The binder covers a surface made mostly of β-strands on its target, a fluoroacetyl-CoA-specific thioesterase-like domain-containing protein from Proteiniclasticum. Leucines and a phenylalanine lie there among histidines, lysines and glutamates, with loops alongside.

Target sequence: MTEKLIGLEKEFRRSVEEKDTAEMLGSGDLPVYGTPGLIAFMEYGAKECLAPYLSSEETTVGISMEMKHVRASLVGADVLLKVKITEASGKKVKFHLLAFEKEHLLGEAHHERVLVNRQKFMDKLHNS

The binder is a helical minibinder of 65 residues, which at the outset has no reliably predicted position on the target.

Starting sequence: SNNMSKSTREIIYGNLAKAASKISEEDFKELKKQADKILEEAKTSEEALAKFFELESKALEKAAQ

Predicted structure:
Amino acid sequence: MTEKLIGLEKEFRRSVEEKDTAEMLGSGDLPVYGTPGLIAFMEYGAKECLAPYLSSEETTVGISMEMKHVRASLVGADVLLKVKITEASGKKVKFHLLAFEKEHLLGEAHHERVLVNRQKFMDKLHNS
Amino acid sequence: SNNMSKSTREIIYGNLAKAASKISEEDFKELKKQADKILEEAKTSEEALAKFFELESKALEKAAQ
Repeated sequence: MTEKLIGLEKEFRRSVEEKDTAEMLGSGDLPVYGTPGLIAFMEYGAKECLAPYLSSEETTVGISMEMKHVRASLVGADVLLKVKITEASGKKVKFHLLAFEKEHLLGEAHHERVLVNRQKFMDKLHNS
Repeated sequence: SNNMSKSTREIIYGNLAKAASKISEEDFKELKKQADKILEEAKTSEEALAKFFELESKALEKAAQ
């Protein structure tokens, strides 16, 4: 099942909001799209890319993010996120992520997620 | 060659370098040749990246057979 997902591509679109800015997130002093805000959108896209293929008892958790944020964006910018599954083995899935404003690259990332059972994951944390 | 952002060139060549250990030397030389051509001819970063990653995916798929 999991290997059938390799090569799957999906796109997501979102406008930059004030809550996503570096100054609002505390990662910088300017009212520009915060790197943590773009990372959050990238992780959202990767999570949602897999969601239709999971049971209601399952989800994924992120375990790594290698990201380059190469262009600033203002509030109101329309961001296109392109998500591609590059590896899928056992419970681990790897993604290549690209974000654009129009034709301009905003960022590139390599990201890993792990398939988990919702209740088992939370139970383990509560009992640790 | 003269219109592509520095960041786009760095991303393409960085990923090309990562591919070197995963594909044959012959396929690497061809992929590099195509990357150079894409960077000279593409009008936007989106176009360049799309074309490069399509070719990279094909090379990696071939190497896995």

All structures and binding outcomes here are computer predictions, and none is measured. Each design makes its substitutions in the best design so far, beginning with the starting sequence. Residues belong to the binder unless identified as the target's.

## Design 1

Does Phe53→His leave predicted binding intact?

Result: No, it impairs predicted binding. A hydrophobic ring in helix 3 becomes smaller and more polar. Neither version has a dependable placement on the target, so contacts cannot explain the loss. The starting design is kept.

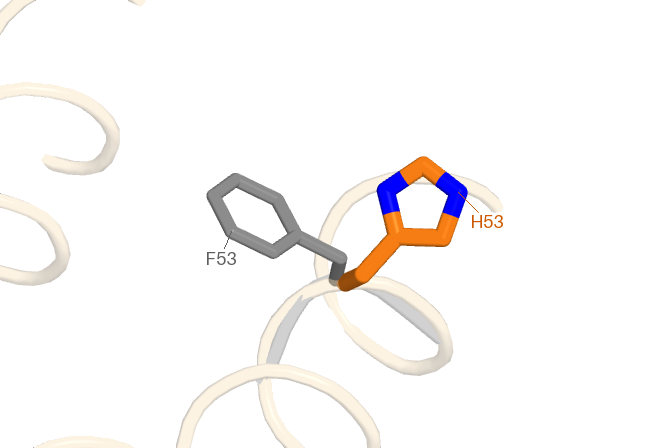
Phe53→His with the old binder overlaid on the new pose, old side chain gray and new orange; target residues, blue in close-ups, are too distant to appear. These views use one predicted model apiece and draw its polar contacts as dashes; the text goes by what most predictions agree on, which may be fewer bonds.

## Design 2

If we introduce Thr44→Asn + Phe53→Leu, does predicted binding go down?

Result: Yes, it drops. Loop position 44 gains an amide, while position 53 stays hydrophobic but loses its ring. The placement remains uncertain and neither substitution can be blamed alone. Both are discarded.

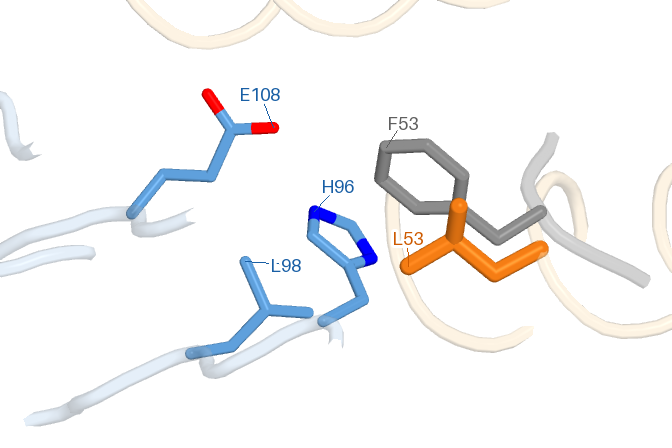
Phe53→Leu, with target His96, Leu98 and Glu108.

## Design 3

Can the Ser45→Tyr + Leu49→Gly variant out-bind the best design so far in the prediction?

Result: No, it falls short and is set aside. Helix 3 gains a bulky ring at one position and loses its side chain at another. Glycine may loosen the helix, but there is no trustworthy complex to interpret.

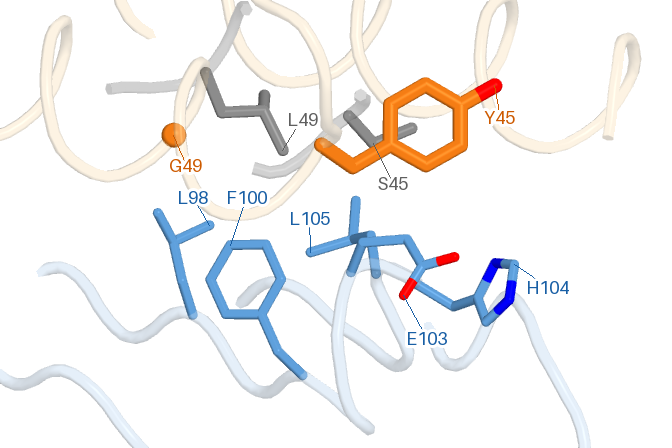
Ser45→Tyr + Leu49→Gly, with target Leu98, Phe100, Glu103, His104 and Leu105.

## Design 4

Is the Ser45→Met + Glu46→Ile variant a stronger predicted binder than the best design so far?

Result: No, weaker. Two polar residues early in helix 3 become hydrophobic, and the binder still finds no clear site, leaving the cause unknown. The starting design stays.

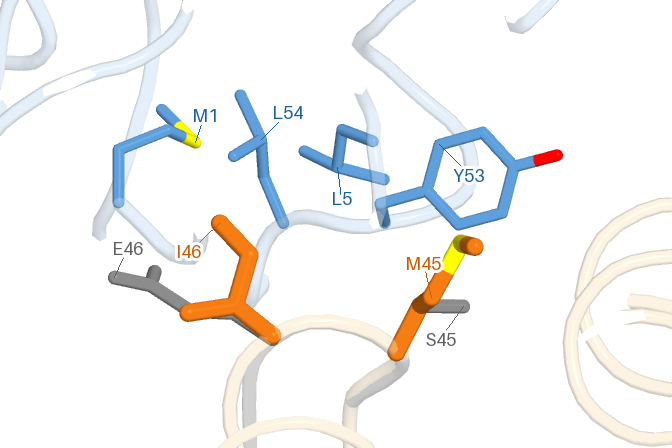
Ser45→Met + Glu46→Ile, the old binder overlaid on the new pose, with target Met1, Leu5, Tyr53 and Leu54.

## Design 5

Does Ile11→Val + Lys18→Glu leave modelled binding intact?

Result: No, it impairs modelled binding. In helix 1, position 11 loses a methyl group and position 18 turns from positive to negative. With the placement unresolved, no contact accounts for the decline, and the pair is dropped.

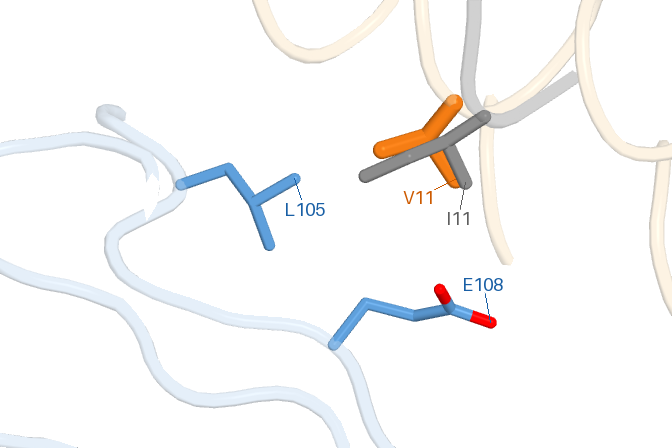
Ile11→Val, with target Leu105 and Glu108.

## Design 6

If we introduce Lys18→Arg + Phe28→Lys, does predicted binding go down?

Result: No, it goes up, and both substitutions are carried forward. The binder now has a well-defined placement, in which Arg18 of helix 1 forms a salt bridge with target Glu66 and rests against target His110. Lys28, in helix 2, makes no consistent contact with the target.

Arginine's flat, positive guanidinium group can both pair with a carboxylate and lie against a ring. That makes Arg18 the likelier contributor, and would fit the decline with Glu18 in design 5, but neither substitution is tested alone.

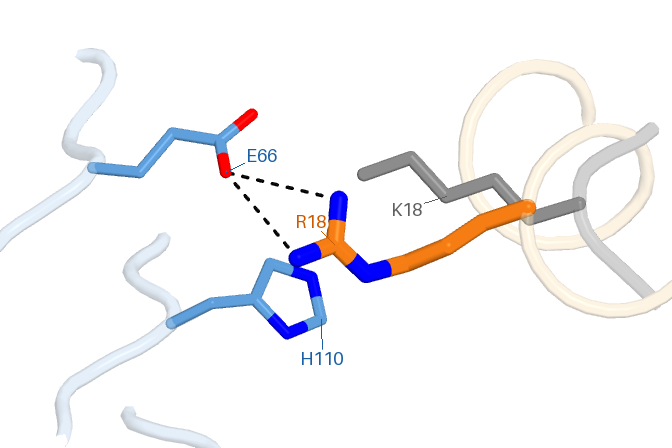
Lys18→Arg, with target Glu66 and His110.

## Design 7

Can the Thr44→Ser variant out-bind the best design so far in the prediction?

Result: No, it ties. Either residue in this loop lies against target Glu103, suggesting that threonine's extra methyl group adds little here. Thr44 stays.

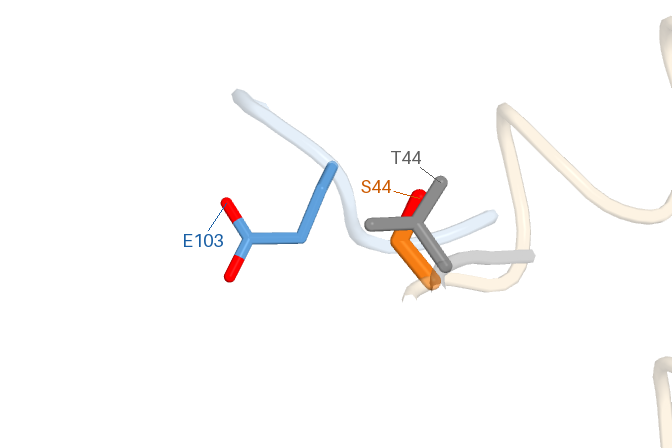
Thr44→Ser, with target Glu103.

## Design 8

Is the Ser7→Ala + Ile11→Val variant a stronger predicted binder than the best design so far?

Result: Yes, stronger, and both substitutions are kept. Before and after, position 7 touches target Val70 and position 11 touches target Glu108, so the contacts do not explain the gain. Alanine may stabilize helix 1 and suit a nonpolar neighbor better than serine does. Val11 also appears in design 5, but always with another substitution, so its own effect is unknown.

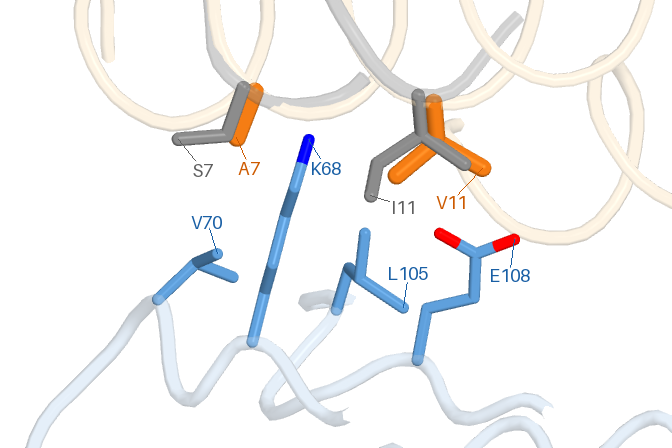
Ser7→Ala + Ile11→Val, with target Lys68, Val70, Leu105 and Glu108.

## Design 9

Does Asn15→Ser leave predicted binding intact?

Result: No, it impairs predicted binding. Asn15, in helix 1, hydrogen-bonds to target Glu108 and His110, whereas serine holds no lasting contact. Serine is polar too, but is probably too short to reach the partners that the amide bridges. Asn15 is retained.

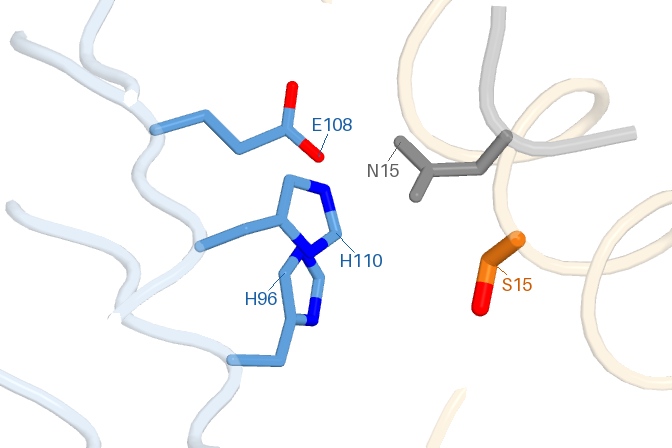
Asn15→Ser, with target His96, Glu108 and His110.

## Design 10

If we introduce Arg18→Gln + Leu49→Ile, does computed binding go down?

Result: Yes, it drops sharply, and neither substitution is kept. Beforehand, Arg18 engages target Glu66 and His110, and Leu49 in helix 3 nestles against target Phe100 and Leu105. Afterward, the binder cannot be placed reliably. Neutral glutamine cannot form the salt bridge, and β-branched isoleucine may fit the hydrophobic patch less well. Either or both could be responsible.

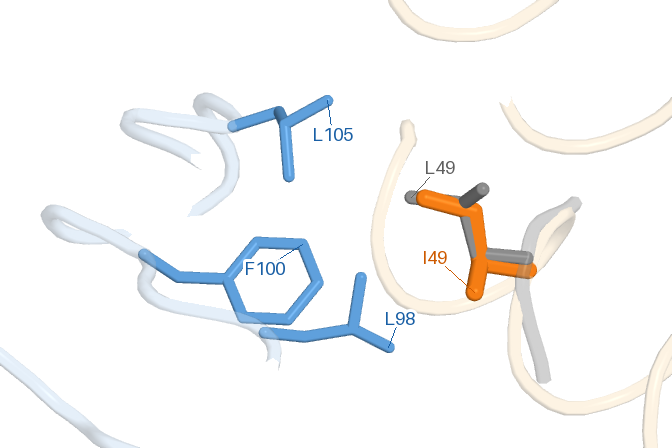
Leu49→Ile, with target Leu98, Phe100 and Leu105.

## Design 11

With Ala7 and Val11 now in place, is the Thr44→Ser variant predicted to out-bind the best design so far?

Result: No, it ties again. Serine preserves the loop's contact with target Glu103, so either small hydroxyl side chain appears adequate. Thr44 remains.

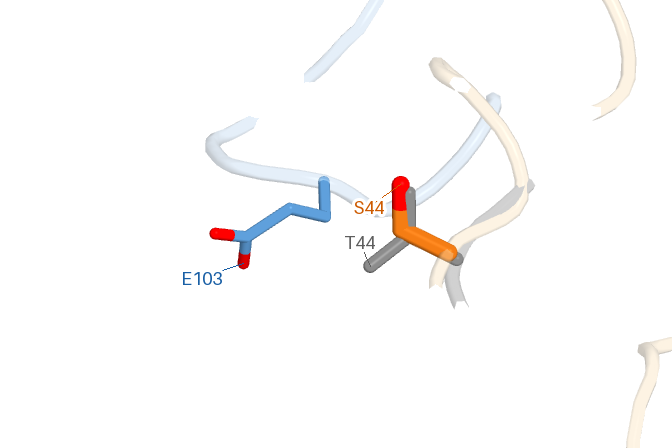
Thr44→Ser, beside target Glu103.

## Design 12

Is the Val11→His + Phe53→Tyr variant a stronger predicted binder than the best design so far?

Result: No, far weaker, and it is discarded. Val11 sits against target Glu108 and Phe53 against target His96 and Leu98, but the variant has no dependable placement. Both substitutions add bulk and polarity at the interface. Crowding by histidine or burial of tyrosine's hydroxyl could explain the loss, though the two cannot be separated.

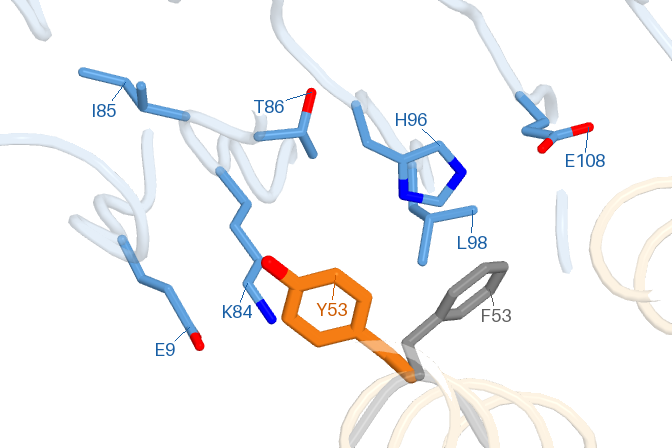
Phe53→Tyr, overlaid on the earlier design's pose, with target residues including Glu9, Lys84, His96 and Leu98.

## Design 13

Does Met4→Tyr + Phe53→His leave modelled binding intact?

Result: No, it severely impairs modelled binding, and the pair is dropped. Met4, in a loop, leans on target His104, and Phe53 on target His96 and Leu98. With both replaced, the binder's position becomes uncertain. Tyr4 may contribute, but His53 alone also does worse in design 1, suggesting that position 53 prefers a nonpolar ring.

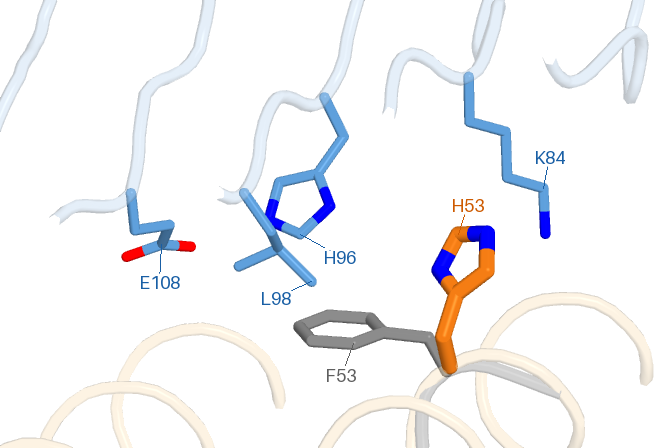
Phe53→His, overlaid on the earlier design's pose, with target Lys84, His96, Leu98 and Glu108.

## Design 14

If we introduce Glu46→Arg + Ser57→Gly, does predicted binding go down?

Result: No, it goes up, and both helix 3 substitutions are carried forward. Glu46 touches target Phe100 and forms a salt bridge with target Lys82. Arg46 keeps the first contact but instead engages a target loop, making a salt bridge and a backbone-to-backbone hydrogen bond with its Glu103 and a hydrogen bond to the backbone of its Lys102. Binder Thr44 also gains a hydrogen bond to target Glu103.

There are apparent costs: Arg46 lies near the positive target residues Arg13 and Lys82, and Gly57 only grazes target Lys84, to which Ser57 hydrogen-bonds. The new loop contacts plausibly outweigh these, although neither substitution is isolated.

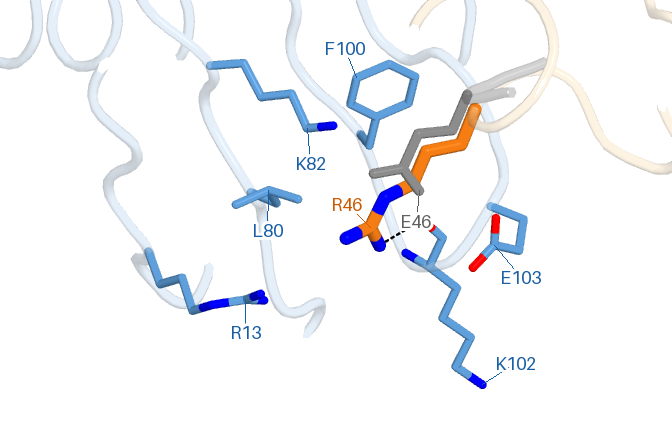
Glu46→Arg, with target Arg13, Leu80, Lys82, Phe100, Lys102 and Glu103.

## Design 15

Can the Ala50→Thr variant out-bind the best design so far in the prediction?

Result: Yes, it can, and Thr50 is kept. Ala50, in helix 3, has no persistent target contact, while the larger threonine reaches target Lys82, perhaps filling a gap.

Elsewhere, Asn15 gains packing and a hydrogen bond with target His96, and Arg18 gains a hydrogen bond to target His110. Arg46 loses both its unfavorable closeness to target Lys82 and its salt bridge with target Glu103. The benefit may therefore come partly from the wider interface resettling.

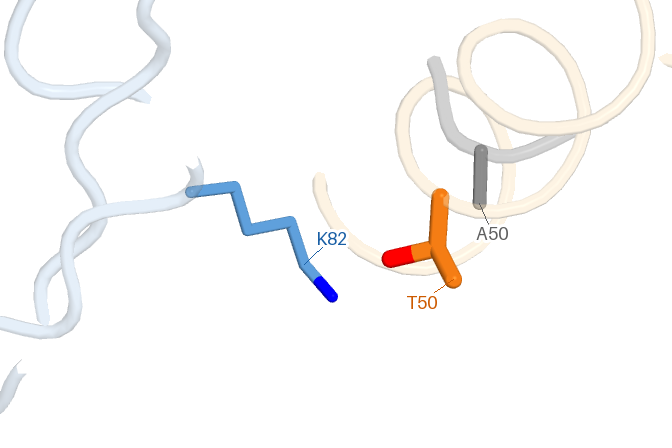
Ala50→Thr, with target Lys82.

## Design 16

Is the Thr8→Ala + Arg46→Ile variant a stronger predicted binder than the best design so far?

Result: No, weaker, and neither substitution is kept. In helix 1, Ala8 loses threonine's glancing contact with target Leu105. Ile46 lies against target Lys82, Phe100 and Glu103 and keeps the backbone bond to the last, but loses the hydrogen bond to the backbone of target Lys102. Asn15 also parts from target His96, and Lys22 from target Glu87. Hydrophobic packing may not replace arginine's hydrogen bonding, though Ala8 could share the blame.

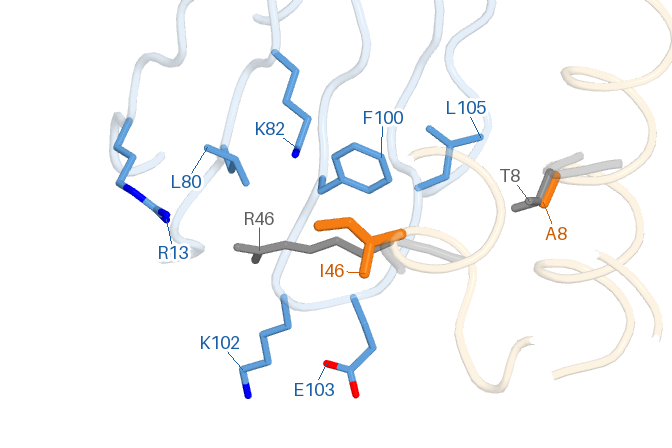
Thr8→Ala + Arg46→Ile, with target residues including Lys82, Phe100, Lys102, Glu103 and Leu105.

## What the predictions favor

The best overall is design 15, with a confidently modelled interface and far better predicted binding than the start. It carries Ser7→Ala + Ile11→Val + Lys18→Arg + Phe28→Lys + Glu46→Arg + Ala50→Thr + Ser57→Gly.

Final sequence: SNNMSKATREVIYGNLARAASKISEEDKKELKKQADKILEEAKTSREALTKFFELEGKALEKAAQ

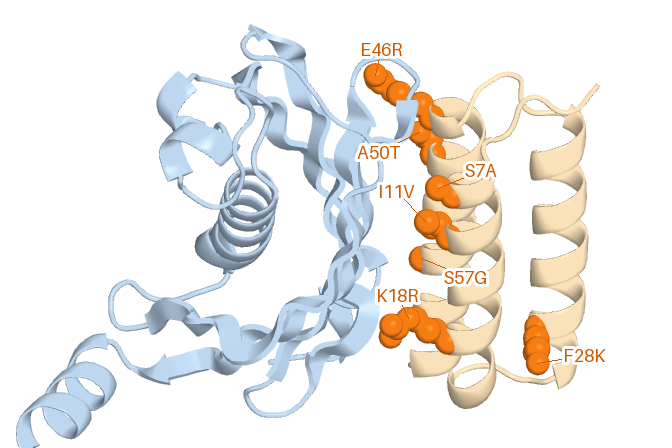
The whole final complex, target pale blue and binder pale orange, with side chains that differ from the start as orange spheres.

On helix 3, the predictions favor a hydrophobic center: leucine at 49 against target Leu98, Phe100 and Leu105, and phenylalanine at 53 against target Glu9, Lys82, Val83, Lys84, His96 and Leu98. Beside these, they favor threonine at 50 to reach target Lys82, and arginine at 46 with a small hydroxyl residue at loop position 44 to hold the target loop around Glu103.

On helix 1, they favor polar side chains with enough reach: asparagine at 15 for target His96, Glu108 and His110, and arginine at 18 for target Glu66 and His110. Lys22 adds a salt bridge with target Glu87, and small nonpolar residues suit positions 7 and 11.

The predictions argue against shortening Asn15 or replacing Phe53. On the less certain evidence of paired substitutions, they also disfavor a neutral or acidic residue at 18, histidine at 11, isoleucine at 46, and glycine or isoleucine at 49.